A binder for this site on GfaB, a bacterial glutathione-dependent formaldehyde-activating enzyme, has to cover a chemically mixed surface of strands and loops. Hydrophobic side chains sit beside charged ones, and glycines offer little but backbone, so the problem is to bury the greasy parts without leaving polar groups stranded. The binder here is a nanobody (VHH).

The target sequence is: MIKQVGDTVIKATHFASCHCGAVVLELSLPNGIENPRRCDCSICRRKGAIVGSVPLAGIKILKGENVLKLYEFNTKTAKHYFCSICGIYTHHQRRSNPHEYGYNIGCLEGVNPFDLENVPTNDGVNHPADR

The starting nanobody is: EVQLVESGGGVVQPGGSLRLSCAASGFTFSKLILYWYRQAAGIERELIASIYPSGVTTYVDSVKGRFTISRDNSENTMYLQMNSLRAEDTGLYYCTALLKELNSRGLSALSFYWGQGTLVTVSS

Predicted starting complex, target first:
């Protein structure tokens, strides 16, 4: 669990936004950033994001629900959301655990994901859902 | 620092029209994301319309086709044109703005600003 990134303390209620600001999420992070990870599967390597995990109740869309767009592929069990104005991926409902969202740590206010060290990479190339 | 002042509220009959204005000061207006919220008595505030710097607009279903949000960057003013008003449109209407700026470390920070509200009453 990560409670601080660089000089930024992760708040129990922490805002996230896309690049243009049109989409704003309120994240419940009482234990900080949980399960920070990369994945090298087809969609994840193209997104290039470091992602964290949160329960579904842990994301509230404060702004921009009408400009969020859904992308699904293959089995359509993972639900990927991005801002339709600037293209930034913000969060997704996980296929492997549909009771969780993954979120783009780079969208957290005050957080630079390049300040994170030793972020594990999940093996998505051989993941059954992406074959 | 952003300051937002709503005007144009009043009493109108069902089926009538009203135009709200939101004057903004203290920033670069063209970069703001702007919103209208409304609040009926005893109910939480409801986001009803948004307008982005790109010109994209969004509406909730209950006002779509009846309300039009617009902005005039030369006058630092946002508008809400409300047509075909209904009794359920009665409430306090708030102008809000989102400002995205850089903090002292060059990382983005969000600021939300609210006006004081203007009352709209739709009564027969």
């Amino acid at each position: 669990m990560i409670k601080q990134v660089g000089d930024t303390v992760i708040k129990a209620t922490h805002f996230a936004s896309c690049h243009c600001g049109a989409v704003v999420l309120e994240l419940s992070l009482p234990n900080g950033i949980e399960n920070p990870r990369r994945c090298d599967c087809s969609i994840c390597r193209r997104k290039g994001a470091i992602v964290g995990s949160v329960p579904l109740a842990g994301i509230k869309i404060l702004k921009g629900e009408n400009v969020l767009k859904l992308y699904e592929f293959n089995t359509k069990t993972a639900k990927h959301y991005f801002c339709s104005i600037c293209g930034i991926y913000t969060h997704h409902q996980r296929r492997s655990n549909p009771h969780e969202y993954g979120y783009n740590i780079g969208c957290l206010e005050g957080v630079n994901p390049f300040d994170l060290e030793n972020v594990p990479t999940n093996d998505g190339v051989n993941h059954p859902a992406d074959r | 620092e952003v300051q937002l002042v709503e005007s144009g509220g009043g009493v109108v009959q069902p089926g009538g029209s009203l135009r709200l204005s939101c004057a903004a000061s203290g920033f670069t207006f063209s970069k703001l994301i702007l919103y209208w919220y409304r609040q009926a008595a005893g109910i939480e505030r409801e986001l009803i319309a948004s307008i982005y710097p790109s010109g994209v607009t969004t509406y909730v279903d209950s006002v779509k086709g009846r309300f039009t949000i617009s902005r005039d960057n030369s006058e630092n003013t946002m508008y809400l044109q409300m047509n075909s008003l209904r009794a359920e449109d009665t409430g306090l209407y708030y102008c809000t703005a989102l400002l995205k700026e850089l903090n002292s470390r060059g990382l983005s920070a969000l600021s939300f600003y609210w006006g004081q509200g203007t009352l709209v009453t739709v009564s027969s």

All structures and binding outcomes below are computational predictions, with no experiments behind them. Residues are numbered sequentially along each chain, not by an antibody scheme. Each design is made from, and compared with, the best one so far, which I call the baseline.

The first design changes L to Q at position 98 in CDR3, where the leucine only grazes the target's G21 and V24. It ranks worse than the starting nanobody. No reliable pose emerges, so the glutamine's contacts are unknown. A plausible reading is that even a light contact can sit in nonpolar surroundings, where an amide gives up water and gains little in return.

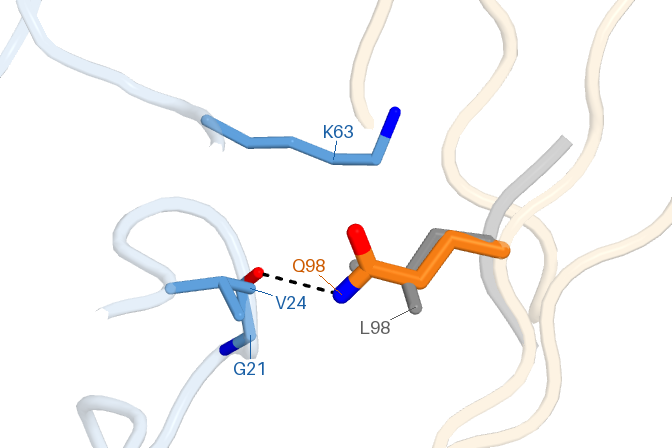
L to Q at position 98 is shown with target G21, V24 and K63, with the old side chain gray, the new one orange and target residues blue. These views use one predicted model apiece and draw its polar contacts as dashes; the description keeps to bonds found in a majority of the models.

Further along CDR3, L to F at position 110 replaces a leucine that rests against target S17 and E109. This design underperforms badly in silico and has no dependable docking. Both side chains are hydrophobic, so shape is the likelier problem: a larger, rigid ring may not fit where a branched leucine does.

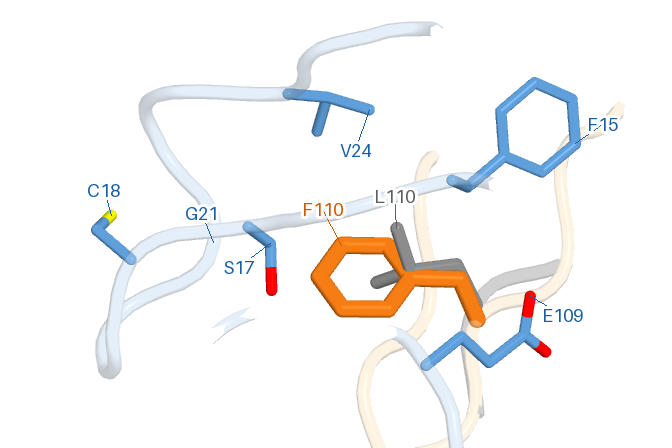
L to F at position 110 is shown with target F15, S17, V24 and E109.

Next is S to N at position 108, a CDR3 residue whose backbone hydrogen bonds to the backbone of target G110. The result ranks far worse, and the complex cannot be placed with confidence. Asparagine could in principle make the same backbone bond, so that contact alone does not explain the loss. Perhaps the loop needs a small side chain to approach this closely.

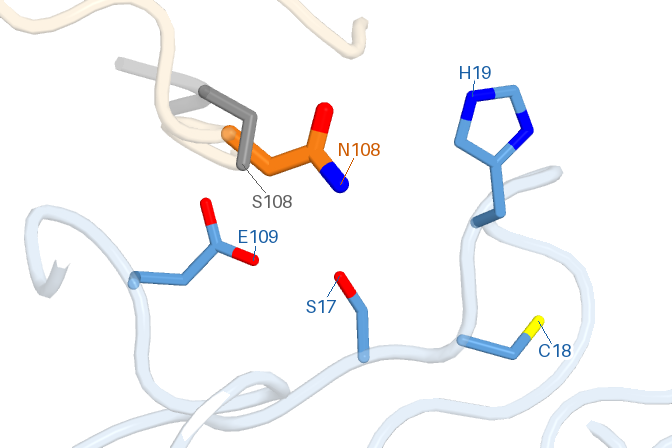
S to N at position 108 is laid onto the earlier design's pose, beside target S17, C18, H19 and E109.

In CDR1, I to L at position 33 swaps one isomer for another at a spot that lies against target G21. The design ranks better, and L33 joins the baseline. Leucine keeps the G21 contact and also reaches target A22. Moving the branch one carbon away from the backbone probably lets it lie more snugly over these small residues.

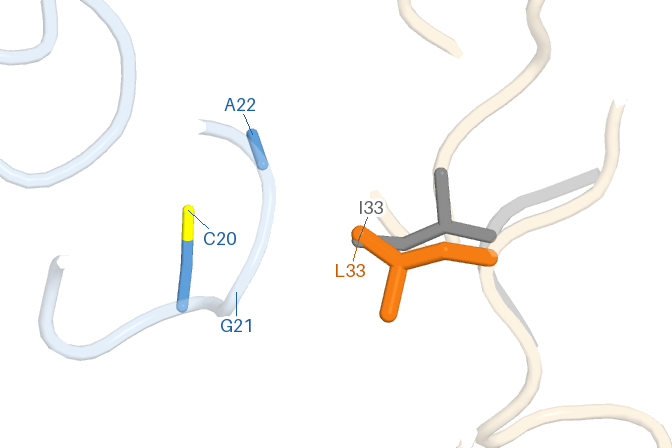
I to L at position 33 is shown with target C20, G21 and A22.

On that baseline comes Y to W at position 52 in CDR2, where the tyrosine covers a hydrophobic patch formed by target A22, V67 and I85. It ranks far worse, with no trustworthy pose to inspect. Tryptophan has suitable chemistry for such a patch, which suggests that its fused rings are too bulky or poorly shaped for the space.

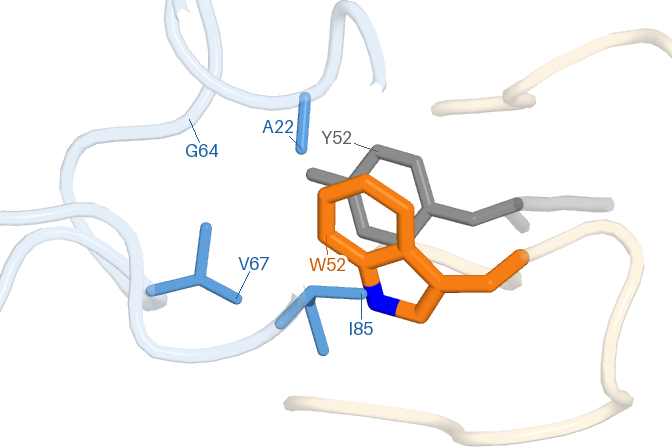
Y to W at position 52 is shown with target A22, G64, V67 and I85.

The substitution of L to Q at position 98 now appears with L33 in place. In this baseline, L98 brushes target G21, V24 and K63. The design underperforms by a wide margin in silico, and its binding mode is unresolved. Losing on both backgrounds supports the idea that this leucine matters more than its light contacts imply, possibly by supporting neighboring binder side chains.

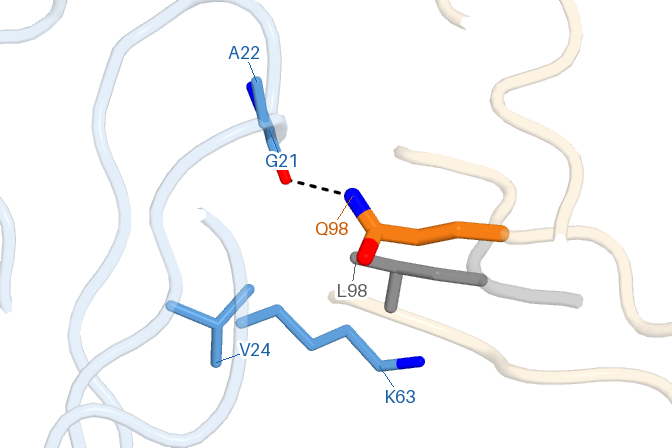
L to Q at position 98 is shown with target G21, A22, V24 and K63.

Another CDR3 design changes K to Y at position 100. The lysine hydrogen bonds to target S17 and lies against target H19. Tyrosine ranks far worse and yields no convincing complex. It can donate a hydrogen bond too, but a stiff, neutral ring is unlikely to reproduce the placement of a charged amine on a flexible chain.

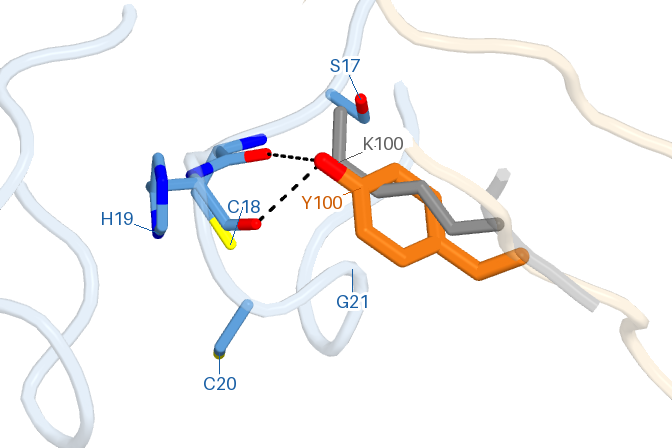
K to Y at position 100 is shown with target S17, C18, H19, C20 and G21.

Two substitutions then arrive together: Y to D at position 35 in CDR1 and R to H at position 105 in CDR3. Y35 leans on target K63, while R105 contacts target D7 and forms a salt bridge with it. The pair underperforms heavily in silico, leaving the pose uncertain. Aspartate might seem a natural partner for lysine, but it removes the aromatic surface, and a shorter, mostly neutral histidine would probably lose the salt bridge. Either or both could be responsible.

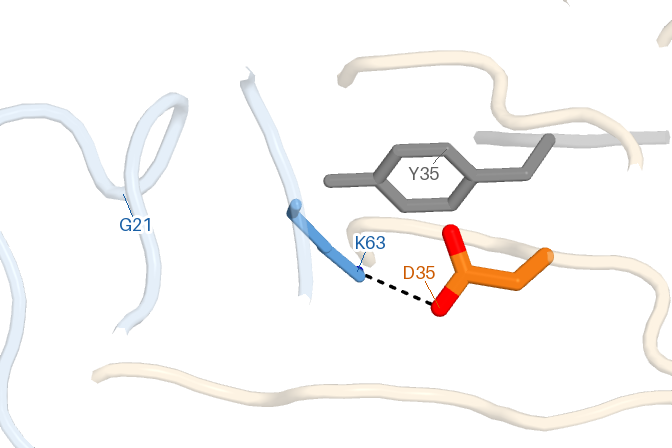
Y to D at position 35 is shown with target G21 and K63.

The next design combines T to Y at position 57 in CDR2 with A to N at position 109 in CDR3. T57 has no consistent contact with the target, and the binder's A109 only skims the target's E109. This combination outperforms the baseline in silico, so both substitutions are carried forward. Y57 still makes no stable contact, and N109 still touches target E109 only lightly. The contacts do not explain the gain, and neither substitution can be credited alone.

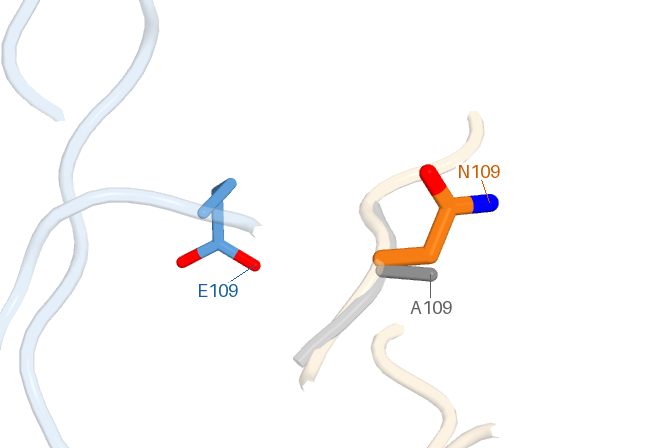
A to N at binder position 109 is shown with target E109.

S to N at position 54 in CDR2 is then paired with K to R at position 100. S54 just reaches target I85, while K100 in this baseline hydrogen bonds to target S17 and to the backbone of target C18 and H19. The design ranks far worse and gives no reliable geometry. Arginine keeps the charge, but its broad, flat guanidinium may not suit acceptors arranged around a compact amine. That remains tentative, since the substitution at 54 could also be at fault.

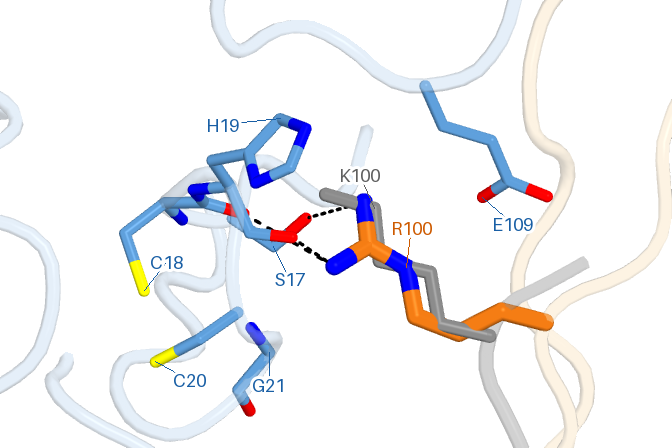
K to R at position 100 is shown with target S17, C18, H19 and E109.

Back in CDR2, Y to L at position 52 replaces the ring that sits on target A22, V67 and I85. It underperforms severely in silico, and no pose is firm enough to read contacts from. Leucine is hydrophobic but smaller, and it may simply fail to span the patch.

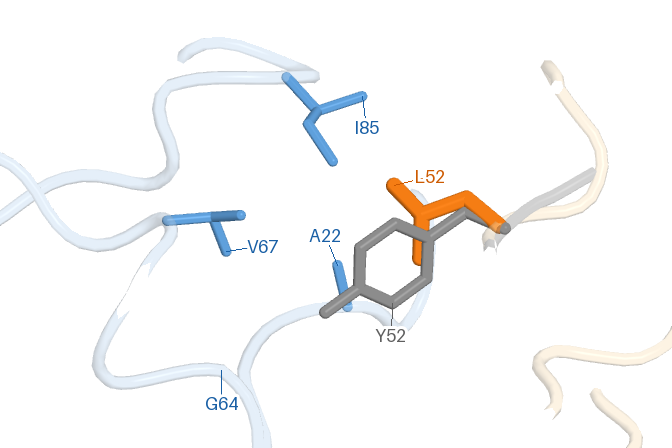
Y to L at position 52 is laid onto the earlier design's pose, beside target A22, G64, V67 and I85.

L to F at position 102 alters a CDR3 residue that has no persistent contact with the target. This design ranks better and becomes the baseline. The new ring packs against target H19, and nearby K100 changes its contacts too: it loses its hydrogen bond to the H19 backbone, but gains packing against that residue and a salt bridge with target E109. The predicted benefit may come from the aromatic contact, the adjusted lysine, or both.

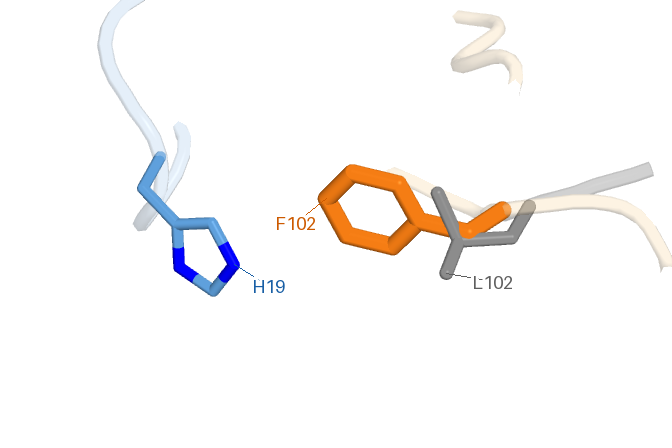
L to F at position 102 is shown with target H19.

With F102 present, Y to L at position 52 comes up again, the tyrosine still covering target A22, V67 and I85. It ranks worse than the baseline. This time there is a pose to examine, and leucine retains only the packing on A22. Losing V67 and I85 fits the idea that it is too small. Together with the tryptophan result, this points to a preference for a particular size and shape.

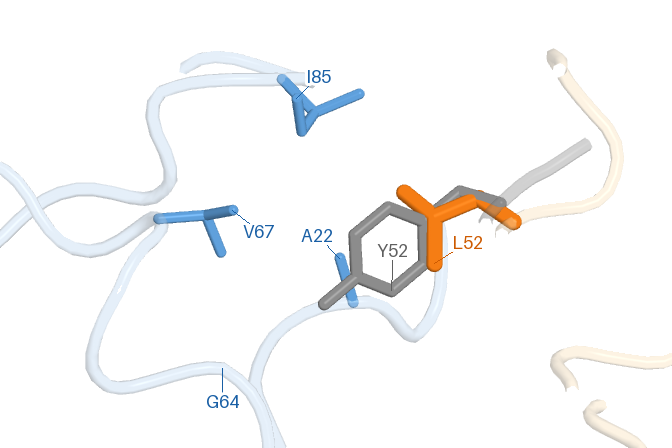
Y to L at position 52 is shown with target A22, G64, V67 and I85.

In CDR1, L to D at position 33 replaces the leucine lying over target G21 and A22. The design ranks far worse, without a credible bound arrangement. Glycine and alanine have no side-chain charge or donor to offer a carboxylate, so burying one against them probably costs hydration with little compensation.

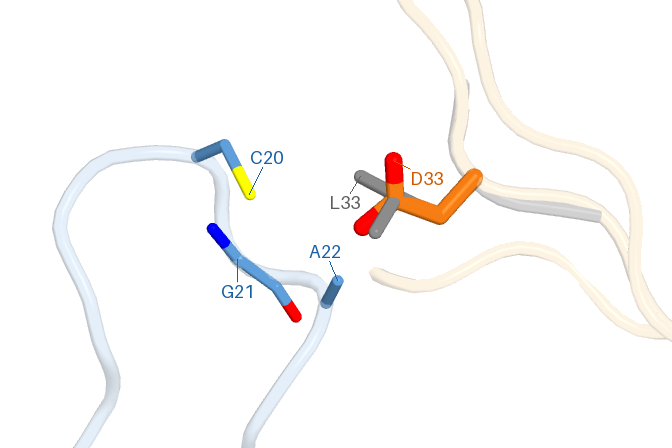
L to D at position 33 is laid onto the earlier design's pose, beside target C20, G21 and A22.

The next substitution is K to G at position 100. Here the lysine hydrogen bonds to target S17 and the C18 backbone, rests on H19 and forms a salt bridge with E109. Glycine underperforms greatly in silico, and the docking becomes uncertain. Removing the side chain eliminates whatever it contributed and may also loosen CDR3. Along with the other variants at this position, that suggests lysine's reach, charge and compact tip work together.

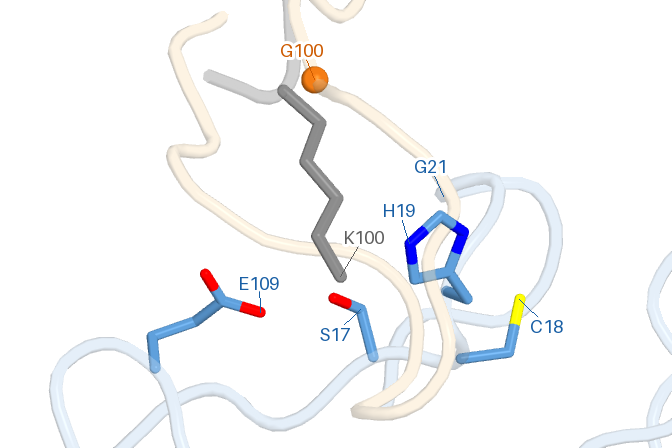
K to G at position 100 is shown with target S17, C18, H19, G21 and E109.

F to Y at position 102 adds a hydroxyl to the ring that lies against target H19. The design ranks about the same, and the baseline keeps F102. Tyrosine is modelled with a hydrogen bond to the H19 backbone in place of the packing contact, so it may be trading one interaction for another of similar worth.

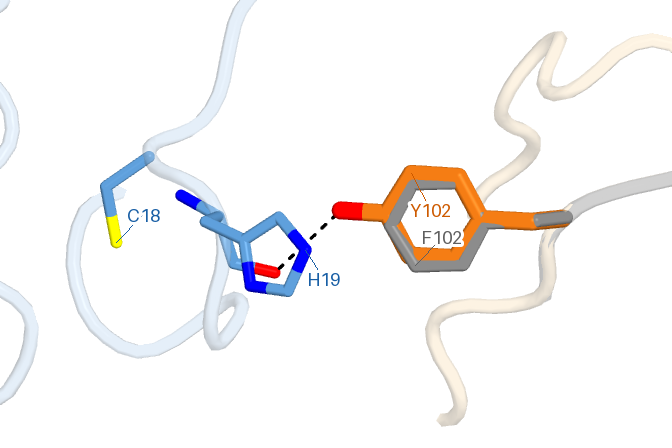
F to Y at position 102 is shown with target C18 and H19.

The best design overall carries I to L at position 33, T to Y at position 57, L to F at position 102 and A to N at position 109. It ranks far better than the starting nanobody, and its interface is predicted with confidence.

Its sequence is: EVQLVESGGGVVQPGGSLRLSCAASGFTFSKLLLYWYRQAAGIERELIASIYPSGVYTYVDSVKGRFTISRDNSENTMYLQMNSLRAEDTGLYYCTALLKEFNSRGLSNLSFYWGQGTLVTVSS

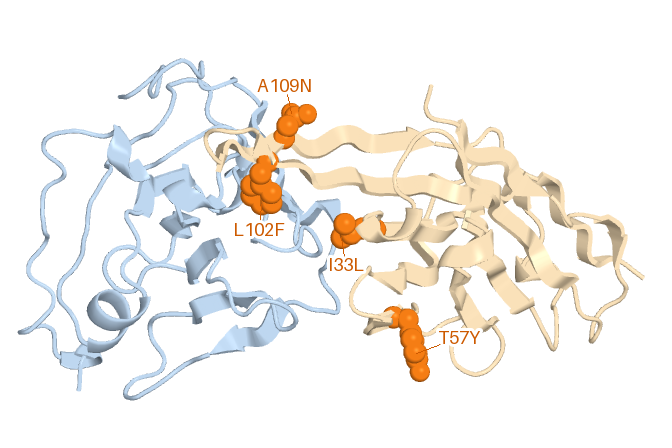
The whole final complex is shown with the target pale blue, the binder pale orange and the side chains that differ from the start as orange spheres.

For this target, the predictions favor a CDR3 fitted closely to target S17 through H19 and E109 through N112. On the binder, that means lysine at 100 for its hydrogen bonds and salt bridge, phenylalanine or tyrosine at 102 beside target H19, and a small serine at 108, pairing backbones with target G110. Leucine is preferred at 98 and at 110, the latter contacting target F15, S17, V24 and E109 in the final model. Y57 and N109 are supported only as a pair, although N109 ends up with a backbone hydrogen bond to target E109.

In the other loops, the predictions favor leucine at 33 over target G21 and A22, and tyrosine at 52 across target A22, V67 and I85. The modelled interface also has binder Y35, Y37 and F112 around target K63, R105 paired with target D7, V56 on target I85, T58 on target N66, and L107 on target G110 and N112. None of that last group is varied alone, so their individual importance is less certain.

The predictions disfavor glutamine at 98, aspartate at 33, the bulkier asparagine at 108 and phenylalanine at 110, and every replacement tried for Y52 or K100. They also disfavor aspartate at 35 combined with histidine at 105. Where the binder already meets the target closely, they favor matching size and shape as well as chemistry, while an added ring pays off at 102, where a contact is still available to be made.